A binder for this site has to cover exposed hydrophobic side chains while accommodating the charges that lie among them. The target, a Desulfovibrionaceae protein designated NA, presents helices and a connecting loop where leucine and isoleucine sit beside glutamate and arginine. Burying the hydrocarbon is generally favorable, but stripping water from a charged group is costly unless a polar partner takes its place.

Target sequence, possibly one domain of the protein: MEISGQLEIGYQDDQGCFHKTFTMRLATLEDIEKAIEAAGIGASTARIRRYEWARTLTQLGSFKDEAITPEMLATLASTEFGILEDAQETLRGKLKAVSNASKNTEC

Starting nanobody, 117 residues: EVQLVESGGGLVQPGGSLTLSCAASGFTDDILFEAWYRQAPGKKRELVAYIKLSGSAKYMKSVKGRFTISRDNAKNSVYLQMNSLRAEDTAVYYCAAFNYRSRKWYWGQGTLVTVSS

In silico complex, binder last:
Amino acid sequence: MEISGQLEIGYQDDQGCFHKTFTMRLATLEDIEKAIEAAGIGASTARIRRYEWARTLTQLGSFKDEAITPEMLATLASTEFGILEDAQETLRGKLKAVSNASKNTEC
Amino acid sequence: EVQLVESGGGLVQPGGSLTLSCAASGFTDDILFEAWYRQAPGKKRELVAYIKLSGSAKYMKSVKGRFTISRDNAKNSVYLQMNSLRAEDTAVYYCAAFNYRSRKWYWGQGTLVTVSS
Repeated sequence: MEISGQLEIGYQDDQGCFHKTFTMRLATLEDIEKAIEAAGIGASTARIRRYEWARTLTQLGSFKDEAITPEMLATLASTEFGILEDAQETLRGKLKAVSNASKNTEC
Repeated sequence: EVQLVESGGGLVQPGGSLTLSCAASGFTDDILFEAWYRQAPGKKRELVAYIKLSGSAKYMKSVKGRFTISRDNAKNSVYLQMNSLRAEDTAVYYCAAFNYRSRKWYWGQGTLVTVSS
């Protein structure tokens, strides 16, 4: 399951173009573990979050999957982190609802 | 909030052994990583070892083979077994834990280990 959204300002690439659209999947525990190891044990919350999002963003403008890096996300305006946080929480809520419905559907 | 309390520090001779303990309380259900750091006088704090929820552990080069990190989930505790201690292991040892819901590291107040003749 994925969610799509739009950044307010976006990522500005080397050509001066702004990339605002994104697609995000939910992080697994493995994604979080690998993000922490890459960010550094004991790293700040902000650093951990952009390493996690670099793993879970499947699209940012024309960039796909592994082309989306923590370094790119470090350049985003600070207000964009709230947009990404909200998307992540919305996605978590949608998946939780699907899981609960499955408990009620079988006999 | 996660609260961490270290214990087990003390004076030990070179070649000796010591077990450090770290008891966690508060919102411990979301802890994903636990780690030991140390800081010698006049030096930067350095990572000694960490353990993941899976039980997988990693160590800094100078302690690998001598130190073992372990976790007891029933007691919400993590341990550092230190063997073959050397003078350079003298430091204040800090326990740390990562809560994946808050995306935050929590730290204890430290316990002193002195390795001296």

Numbering runs sequentially along each chain and follows no antibody scheme. All structures here are predicted, and every verdict on binding is computed from their interfaces rather than measured.

In the starting model, the nanobody meets the target with all three CDR loops and part of its framework. This sequence is the first working design, and each trial is made from, and compared with, the working design of the moment.

## Trial 1: Tyr50Val

Tyr50Val, in CDR2, is predicted to be damaging. The tyrosine hydrogen-bonds to target Glu37 and lies against target Ile41, serving a charged and a hydrophobic neighbor at once. Valine is shorter and has no hydroxyl, which may explain why the variant finds no reliable binding pose. The working design keeps Tyr50.

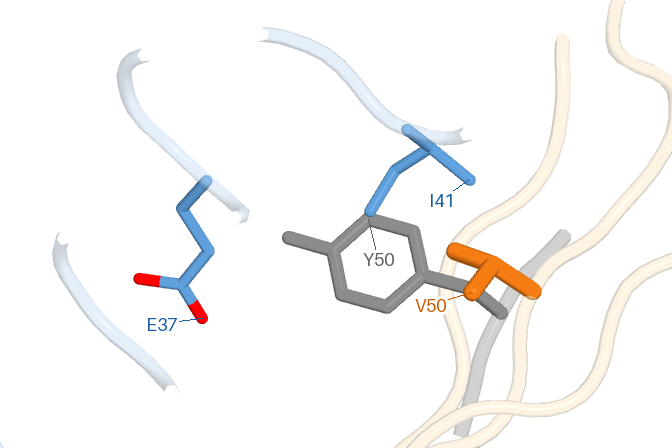
Tyr50Val beside target Glu37 and Ile41, with the old side chain in gray, the new one in orange and target residues in blue. Throughout, dashed lines are the polar contacts of just the one model drawn; a bond that most other predictions lack is treated as absent in the text.

## Trial 2: Trp105Val

With Trp105Val in CDR3, computed binding goes down. The indole covers Ile41 and Gly42 in the target's loop, whereas valine reaches only Gly42. Binder Arg103 picks up a contact with target Ile48, but that apparently cannot make up for the reduced coverage, and the tryptophan stays.

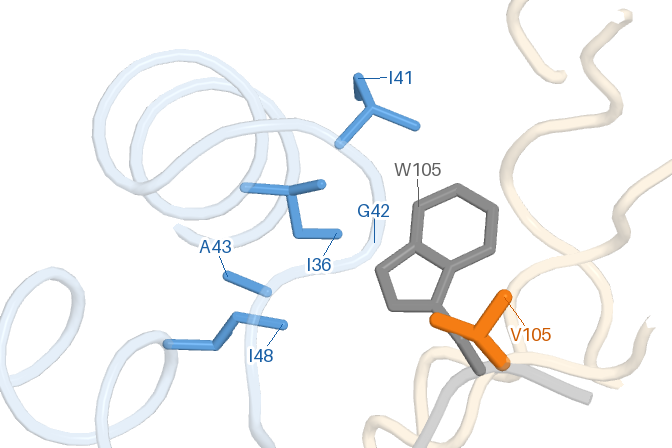
Trp105Val with target Ile41, Gly42 and Ala43, and nearby Ile36 and Ile48.

## Trial 3: Ser102Arg

The CDR3 mutation Ser102Arg is predicted to be tolerated, with no real gain. Serine only grazes target Thr45, and arginine does no more despite its length and charge. It seems to find no partner at this edge of the interface, and it is not carried forward.

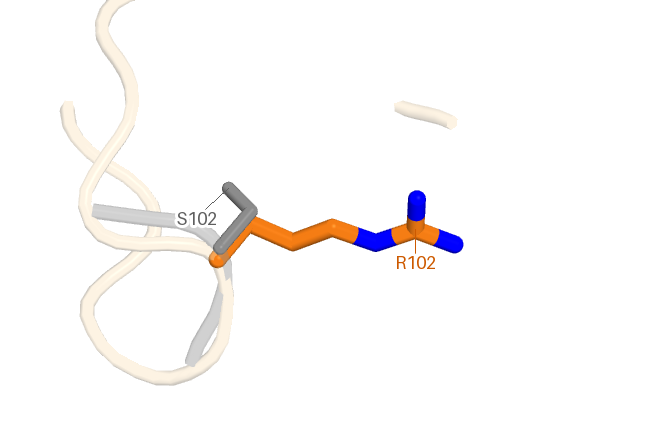
Ser102Arg, with no target residue near enough to be drawn.

## Trial 4: Trp105Ile

Trp105Ile gives a far poorer predicted binder. Where tryptophan rests on target Ile41 and Gly42, the isoleucine variant cannot be placed with confidence. Taken with valine, this suggests that hydrophobicity alone is insufficient: a broad, flat ring probably suits the exposed backbone at a glycine better than a branched chain does. Trp105 is retained.

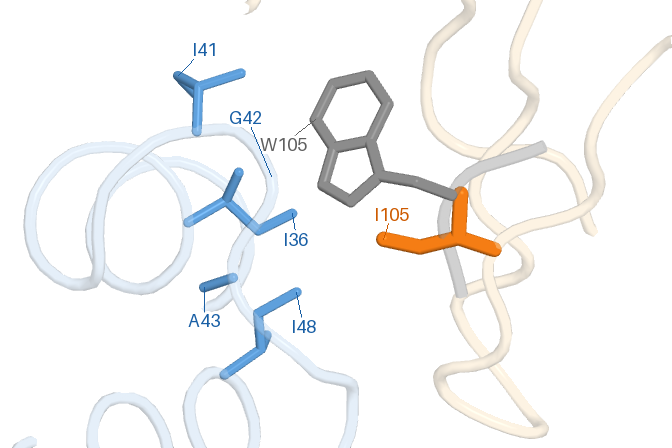
Trp105Ile shown with target Ile36, Ile41, Gly42, Ala43 and Ile48.

## Trial 5: Tyr50Ile

Back in CDR2, Tyr50Ile is expected to hurt badly. No dependable pose emerges, so there are no new contacts to inspect. Isoleucine could in principle offer hydrocarbon to target Ile41, but it cannot replace the tyrosine's hydrogen bond to target Glu37. The mutation is dropped.

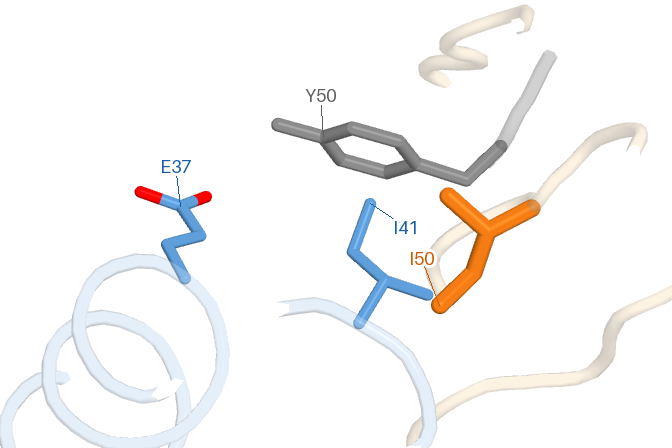
Tyr50Ile next to target Glu37 and Ile41.

## Trial 6: Tyr100Phe

Computed binding stays about level with Tyr100Phe in CDR3. Tyrosine lies against Leu29 and Ile32 on a target helix, and phenylalanine keeps only the Leu29 contact. The hydroxyl has no hydrogen-bond partner on the target, which fits its being dispensable. The working design is unchanged.

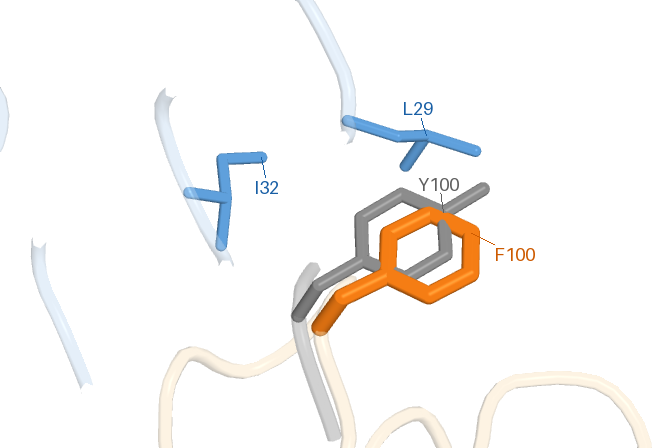
Tyr100Phe alongside target Leu29 and Ile32.

## Trial 7: Tyr50Gln

Tyr50Gln sends computed binding sharply down. Glutamine can donate a hydrogen bond, as tyrosine does to target Glu37, yet the variant has no trustworthy pose. A flexible polar chain is probably a poor substitute for a ring that holds its donor in place while touching target Ile41. The tyrosine remains.

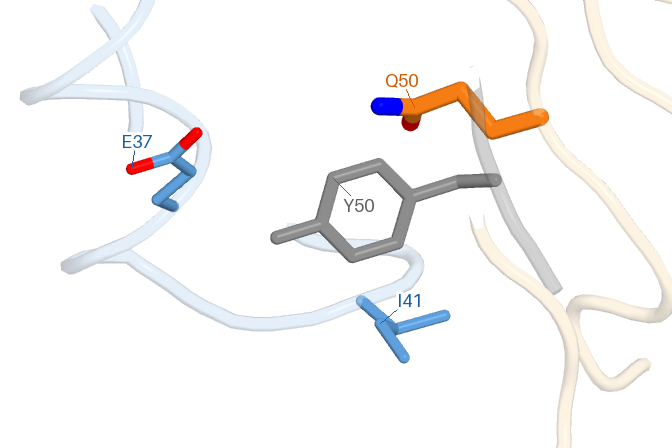
Tyr50Gln with Glu37 and Ile41 of the target.

## Trial 8: Tyr100Leu

Tyr100Leu is predicted to be advantageous. Leucine keeps the contact with target Ile32 and gives up target Leu29, while binder Leu32, in CDR1, loses its own contact with target Ile32. A compact aliphatic chain may sit more comfortably against this helix than either aromatic ring, although the contacts alone do not explain the gain. Leu100 enters the working design.

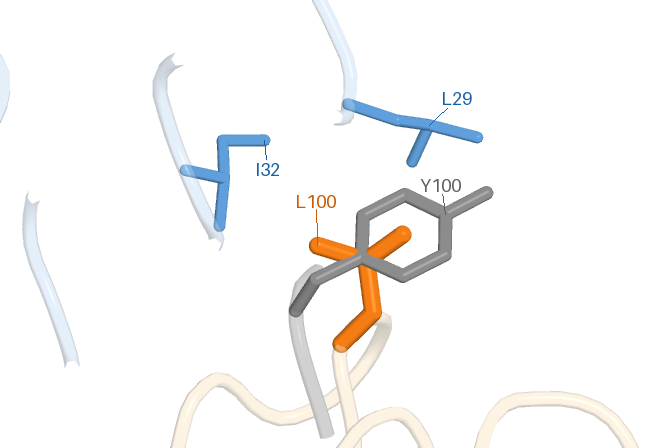
Tyr100Leu near target Leu29 and Ile32.

## Trial 9: Tyr50Arg

Tyr50Arg is predicted to be very harmful. In the current working design, the tyrosine packs against target Glu37 and Ile41 and still hydrogen-bonds to the glutamate. Arginine might seem a natural partner for that carboxylate, but the variant yields no convincing complex. Opposite charge apparently cannot replace the ring's fit, and the mutation is set aside.

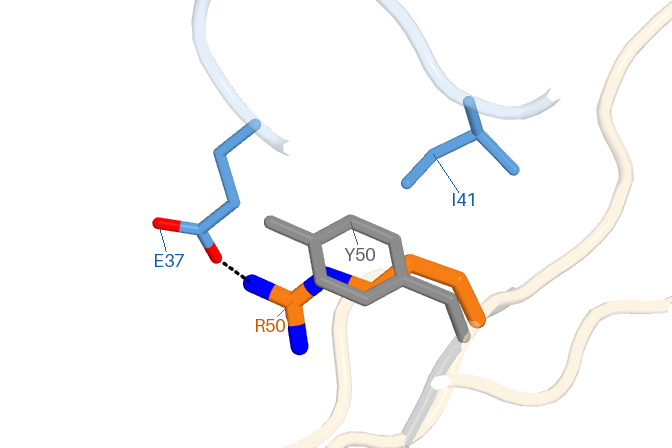
Tyr50Arg beside target Glu37 and Ile41.

## Trial 10: Phe98Ile and Lys104Tyr

Together, the CDR3 mutations Phe98Ile and Lys104Tyr make a better predicted binder. Phe98 touches target Ile36 and Ile48, while the smaller isoleucine touches only Ile36. Binder position 104 just brushes target Thr45 with either side chain.

Elsewhere, binder Arg103 now packs against target Ile32 and Ile48, and binder Leu32 loses contact with target Glu33. CDR3 may be settling differently onto the hydrophobic patch, but neither mutation can be credited separately. Both are carried forward.

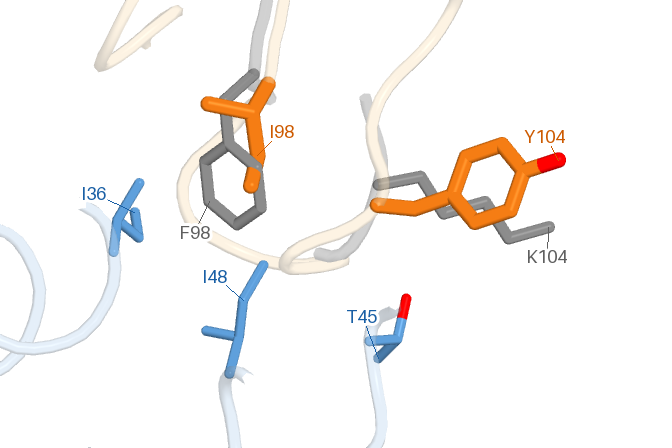
Phe98Ile and Lys104Tyr with target Ile36, Thr45 and Ile48.

## Trial 11: Glu34Met

With Glu34Met in CDR1, computed binding goes up. Neither side chain makes a persistent contact with the target, so the interface offers no direct explanation. Methionine might support the neighboring binder residues better, or removing a negative charge might ease the approach to the target's glutamates. Met34 joins the working design.

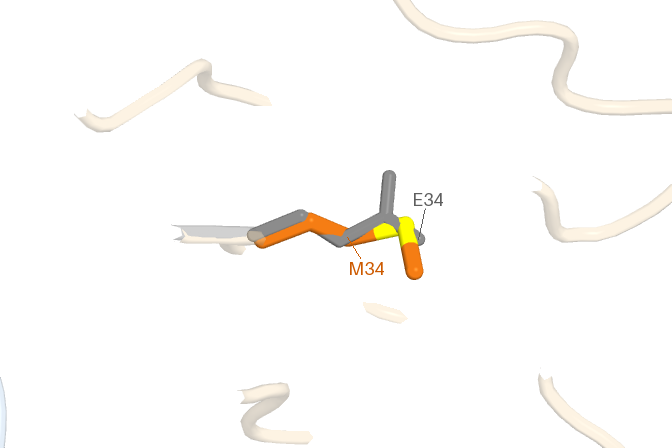
Glu34Met, with no target residue close enough to show.

## Trial 12: Phe33Ile

Phe33Ile, also in CDR1, is expected to hurt. The phenyl ring spans target Glu33, Ile36, Glu37 and Ile41, bridging helix and loop. Isoleucine holds the isoleucines but loses the glutamates. New packing of binder Lys52 on target Glu37 and binder Trp105 on target Ile36 does not compensate, suggesting that the ring's breadth matters. Phe33 is kept.

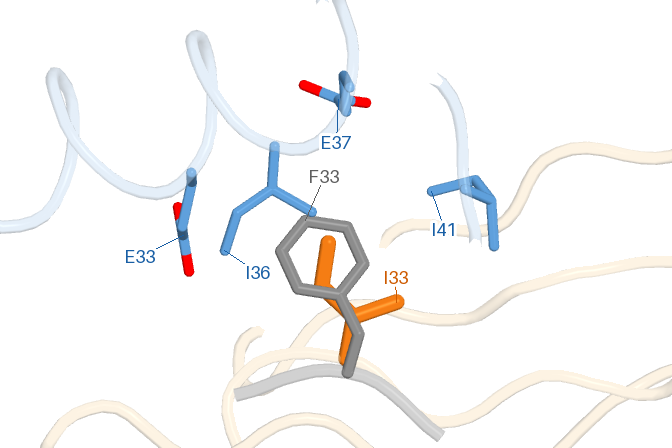
Phe33Ile among target Glu33, Ile36, Glu37 and Ile41.

## Trial 13: Arg103His

The CDR3 variant Arg103His is a poorer predicted binder. Arginine lies along target Ile32 and Ile48, forms a salt bridge with target Glu52 and makes a backbone hydrogen bond to target Thr45, though it sits near the like charge of target Arg49.

Histidine preserves the Thr45 and Ile48 interactions, hydrogen-bonds to Glu52 and packs against Arg49, but leaves Ile32. Binder Leu100 also gains target Leu29. These mixed changes do not single out a cause, and Arg103 stays.

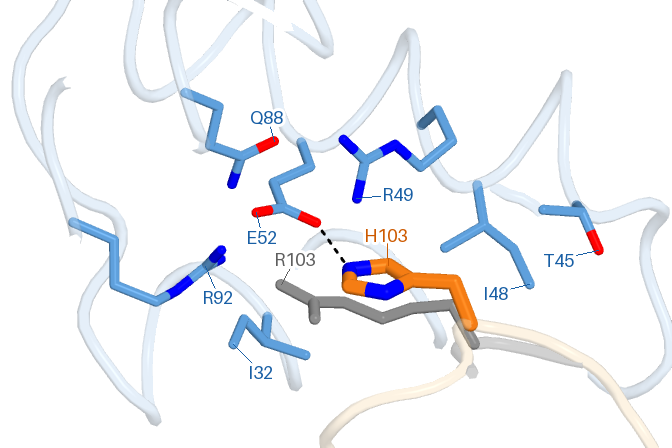
Arg103His with target residues including Ile32, Thr45, Ile48, Arg49 and Glu52.

## Trial 14: Phe33Met and Tyr50Val

Combining Phe33Met with Tyr50Val is predicted to be damaging. Methionine retains target Glu33, Ile36 and Glu37 but loses Ile41. Valine scarcely reaches that same isoleucine and cannot hydrogen-bond to target Glu37. Binder Lys52 gains a salt bridge to target Glu33, and binder Trp105 reaches target Ile36. Thinner packing around Ile41 may outweigh these additions, although each mutation's share is unknown. Neither is kept.

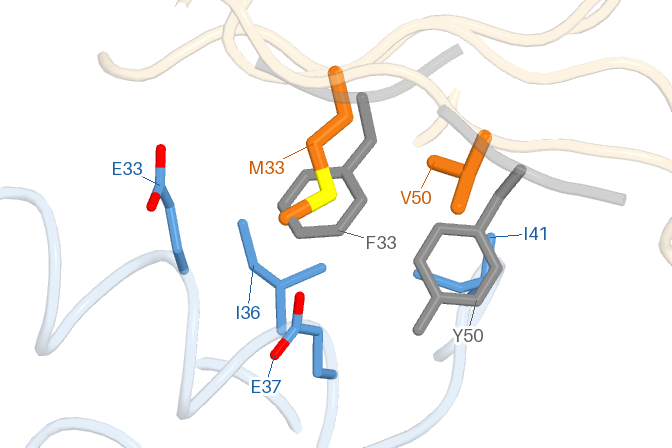
Phe33Met and Tyr50Val facing target Glu33, Ile36, Glu37 and Ile41.

## Trial 15: Tyr50Ala

Computed binding falls with Tyr50Ala. Cutting the side chain back to a methyl group removes both the hydrogen bond and the packing with target Glu37, and leaves only a glancing touch on target Ile41. The loss plausibly reflects what the phenol itself contributes, and the working design retains it.

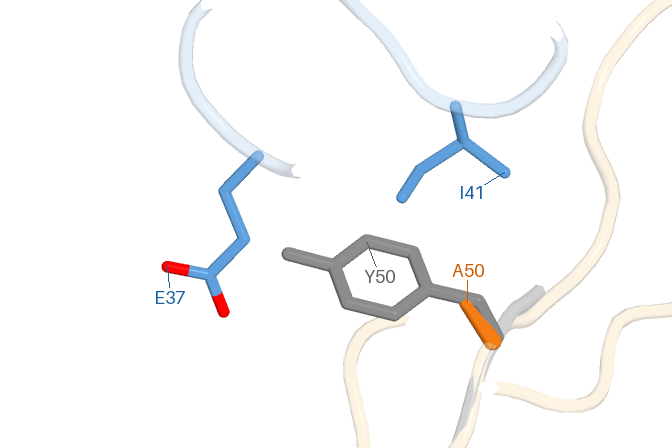
Tyr50Ala opposite target Glu37 and Ile41.

## Trial 16: Ile98Asn and Tyr104Phe

The pair Ile98Asn and Tyr104Phe is expected to hurt. Isoleucine packs against target Ile36, whereas asparagine only skims target Ile36 and Ile48. Binder position 104 stays at the margin of target Thr45. Binder Arg103 loses its backbone hydrogen bond to Thr45, while binder Leu32 and Leu100 gain target Glu33 and Leu29, respectively.

A polar amide facing isoleucines is a plausible liability, but the mutations are not tested apart. Both are discarded.

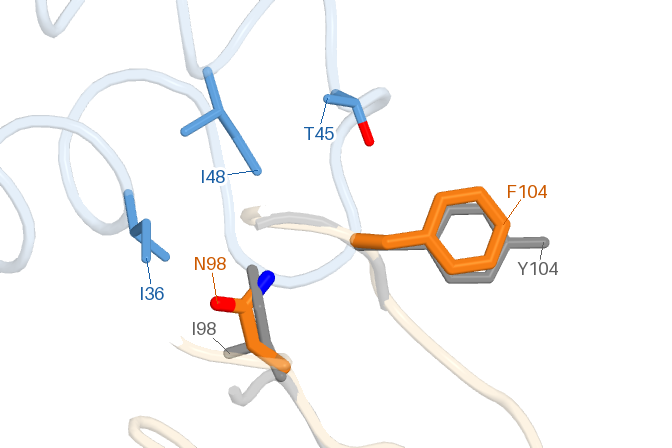
Ile98Asn and Tyr104Phe near target Ile36, Thr45 and Ile48.

## Trial 17: Arg103Leu

Arg103Leu is predicted to be harmless, though no improvement. Leucine keeps the backbone hydrogen bond to target Thr45 and packs against target Arg49, giving up target Ile32, Ile48 and the Glu52 salt bridge. Relief of the repulsion from Arg49 may offset these losses. The salt bridge therefore looks dispensable, and its absence alone cannot explain the histidine result. The working design keeps arginine.

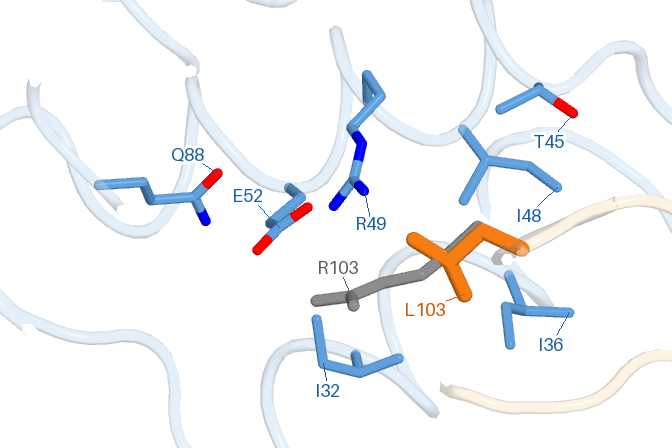
Arg103Leu amid target residues including Ile32, Thr45, Ile48, Arg49 and Glu52.

## Trial 18: Tyr50Lys

Tyr50Lys makes a much poorer predicted binder. Lysine still touches target Ile41 but loses the tyrosine's interactions with target Glu37 and forms no salt bridge in return. Binder Phe33 also loses Ile41, while binder Trp107 gains it. An unpaired charge beside a hydrophobic residue is probably costly, and the mutation is rejected.

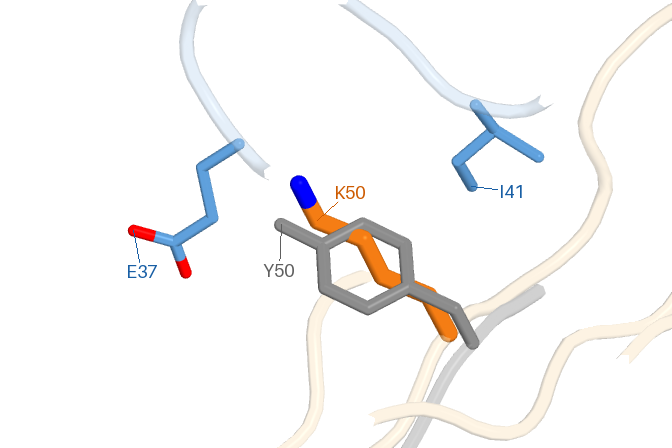
Tyr50Lys alongside target Glu37 and Ile41.

## Trial 19: Phe33Lys

Phe33Lys is predicted to be severely damaging. The ring's contacts with target Glu33, Ile36, Glu37 and Ile41 give way to a complex with no reliable pose. Although lysine complements the glutamates in charge, this position seems to need a broad nonpolar surface against their carbon stems and the isoleucines. The phenylalanine stays.

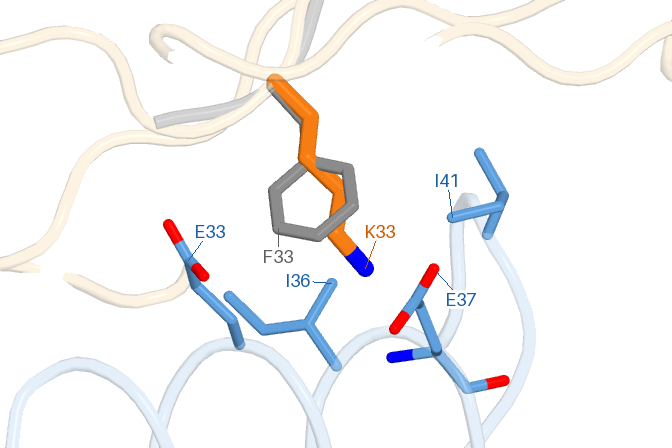
Phe33Lys laid onto the working design's pose, with target Glu33, Ile36, Glu37 and Ile41.

## The final design

The best design overall is the working design from trial 11, carrying Glu34Met, Phe98Ile, Tyr100Leu and Lys104Tyr. It is a far better predicted binder than the start, and its interface is modelled with confidence.

Final sequence: EVQLVESGGGLVQPGGSLTLSCAASGFTDDILFMAWYRQAPGKKRELVAYIKLSGSAKYMKSVKGRFTISRDNAKNSVYLQMNSLRAEDTAVYYCAAINLRSRYWYWGQGTLVTVSS

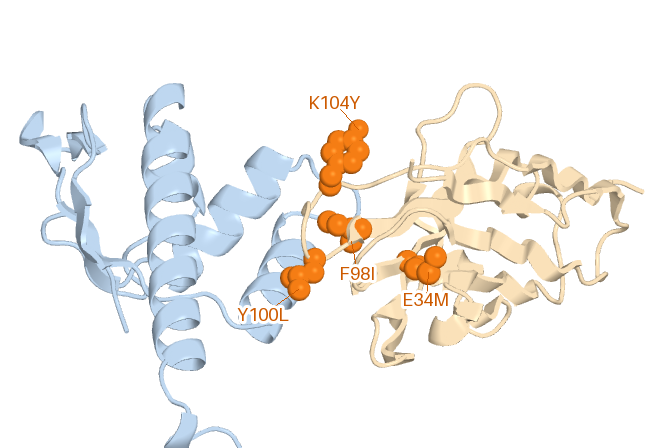
The whole final complex, with the target in pale blue, the binder in pale orange and the side chains that differ from the start as orange spheres.

## What this target wants

The predictions favor aromatic side chains around target Ile41. Binder Phe33 spans helix and loop, Tyr50 combines packing with a hydrogen bond to target Glu37, and Trp105 covers target Ile41 and Gly42. The binder's framework Tyr37 and Leu47 complete this enclosure, with Tyr37 hydrogen-bonding to the Ile41 backbone, and binder Lys52 forms a salt bridge with target Glu37. Those three positions are never mutated, so their importance is untested.

Against the helices, the predictions favor compact hydrophobic residues in CDR3: leucine at 100, and isoleucine at 98 when accompanied by tyrosine at 104. Binder position 103 accepts arginine or leucine, both keeping the backbone hydrogen bond to target Thr45, and position 102 tolerates arginine. Away from direct contact, methionine is preferred to glutamate at binder position 34.

The models argue against replacing the binder's rings at 33, 50 or 105, against histidine at 103, and against asparagine at 98 paired with phenylalanine at 104. They strongly disfavor positive charges at 33 and 50, where shape and packing appear to count for more than matching the charge of the target's glutamates.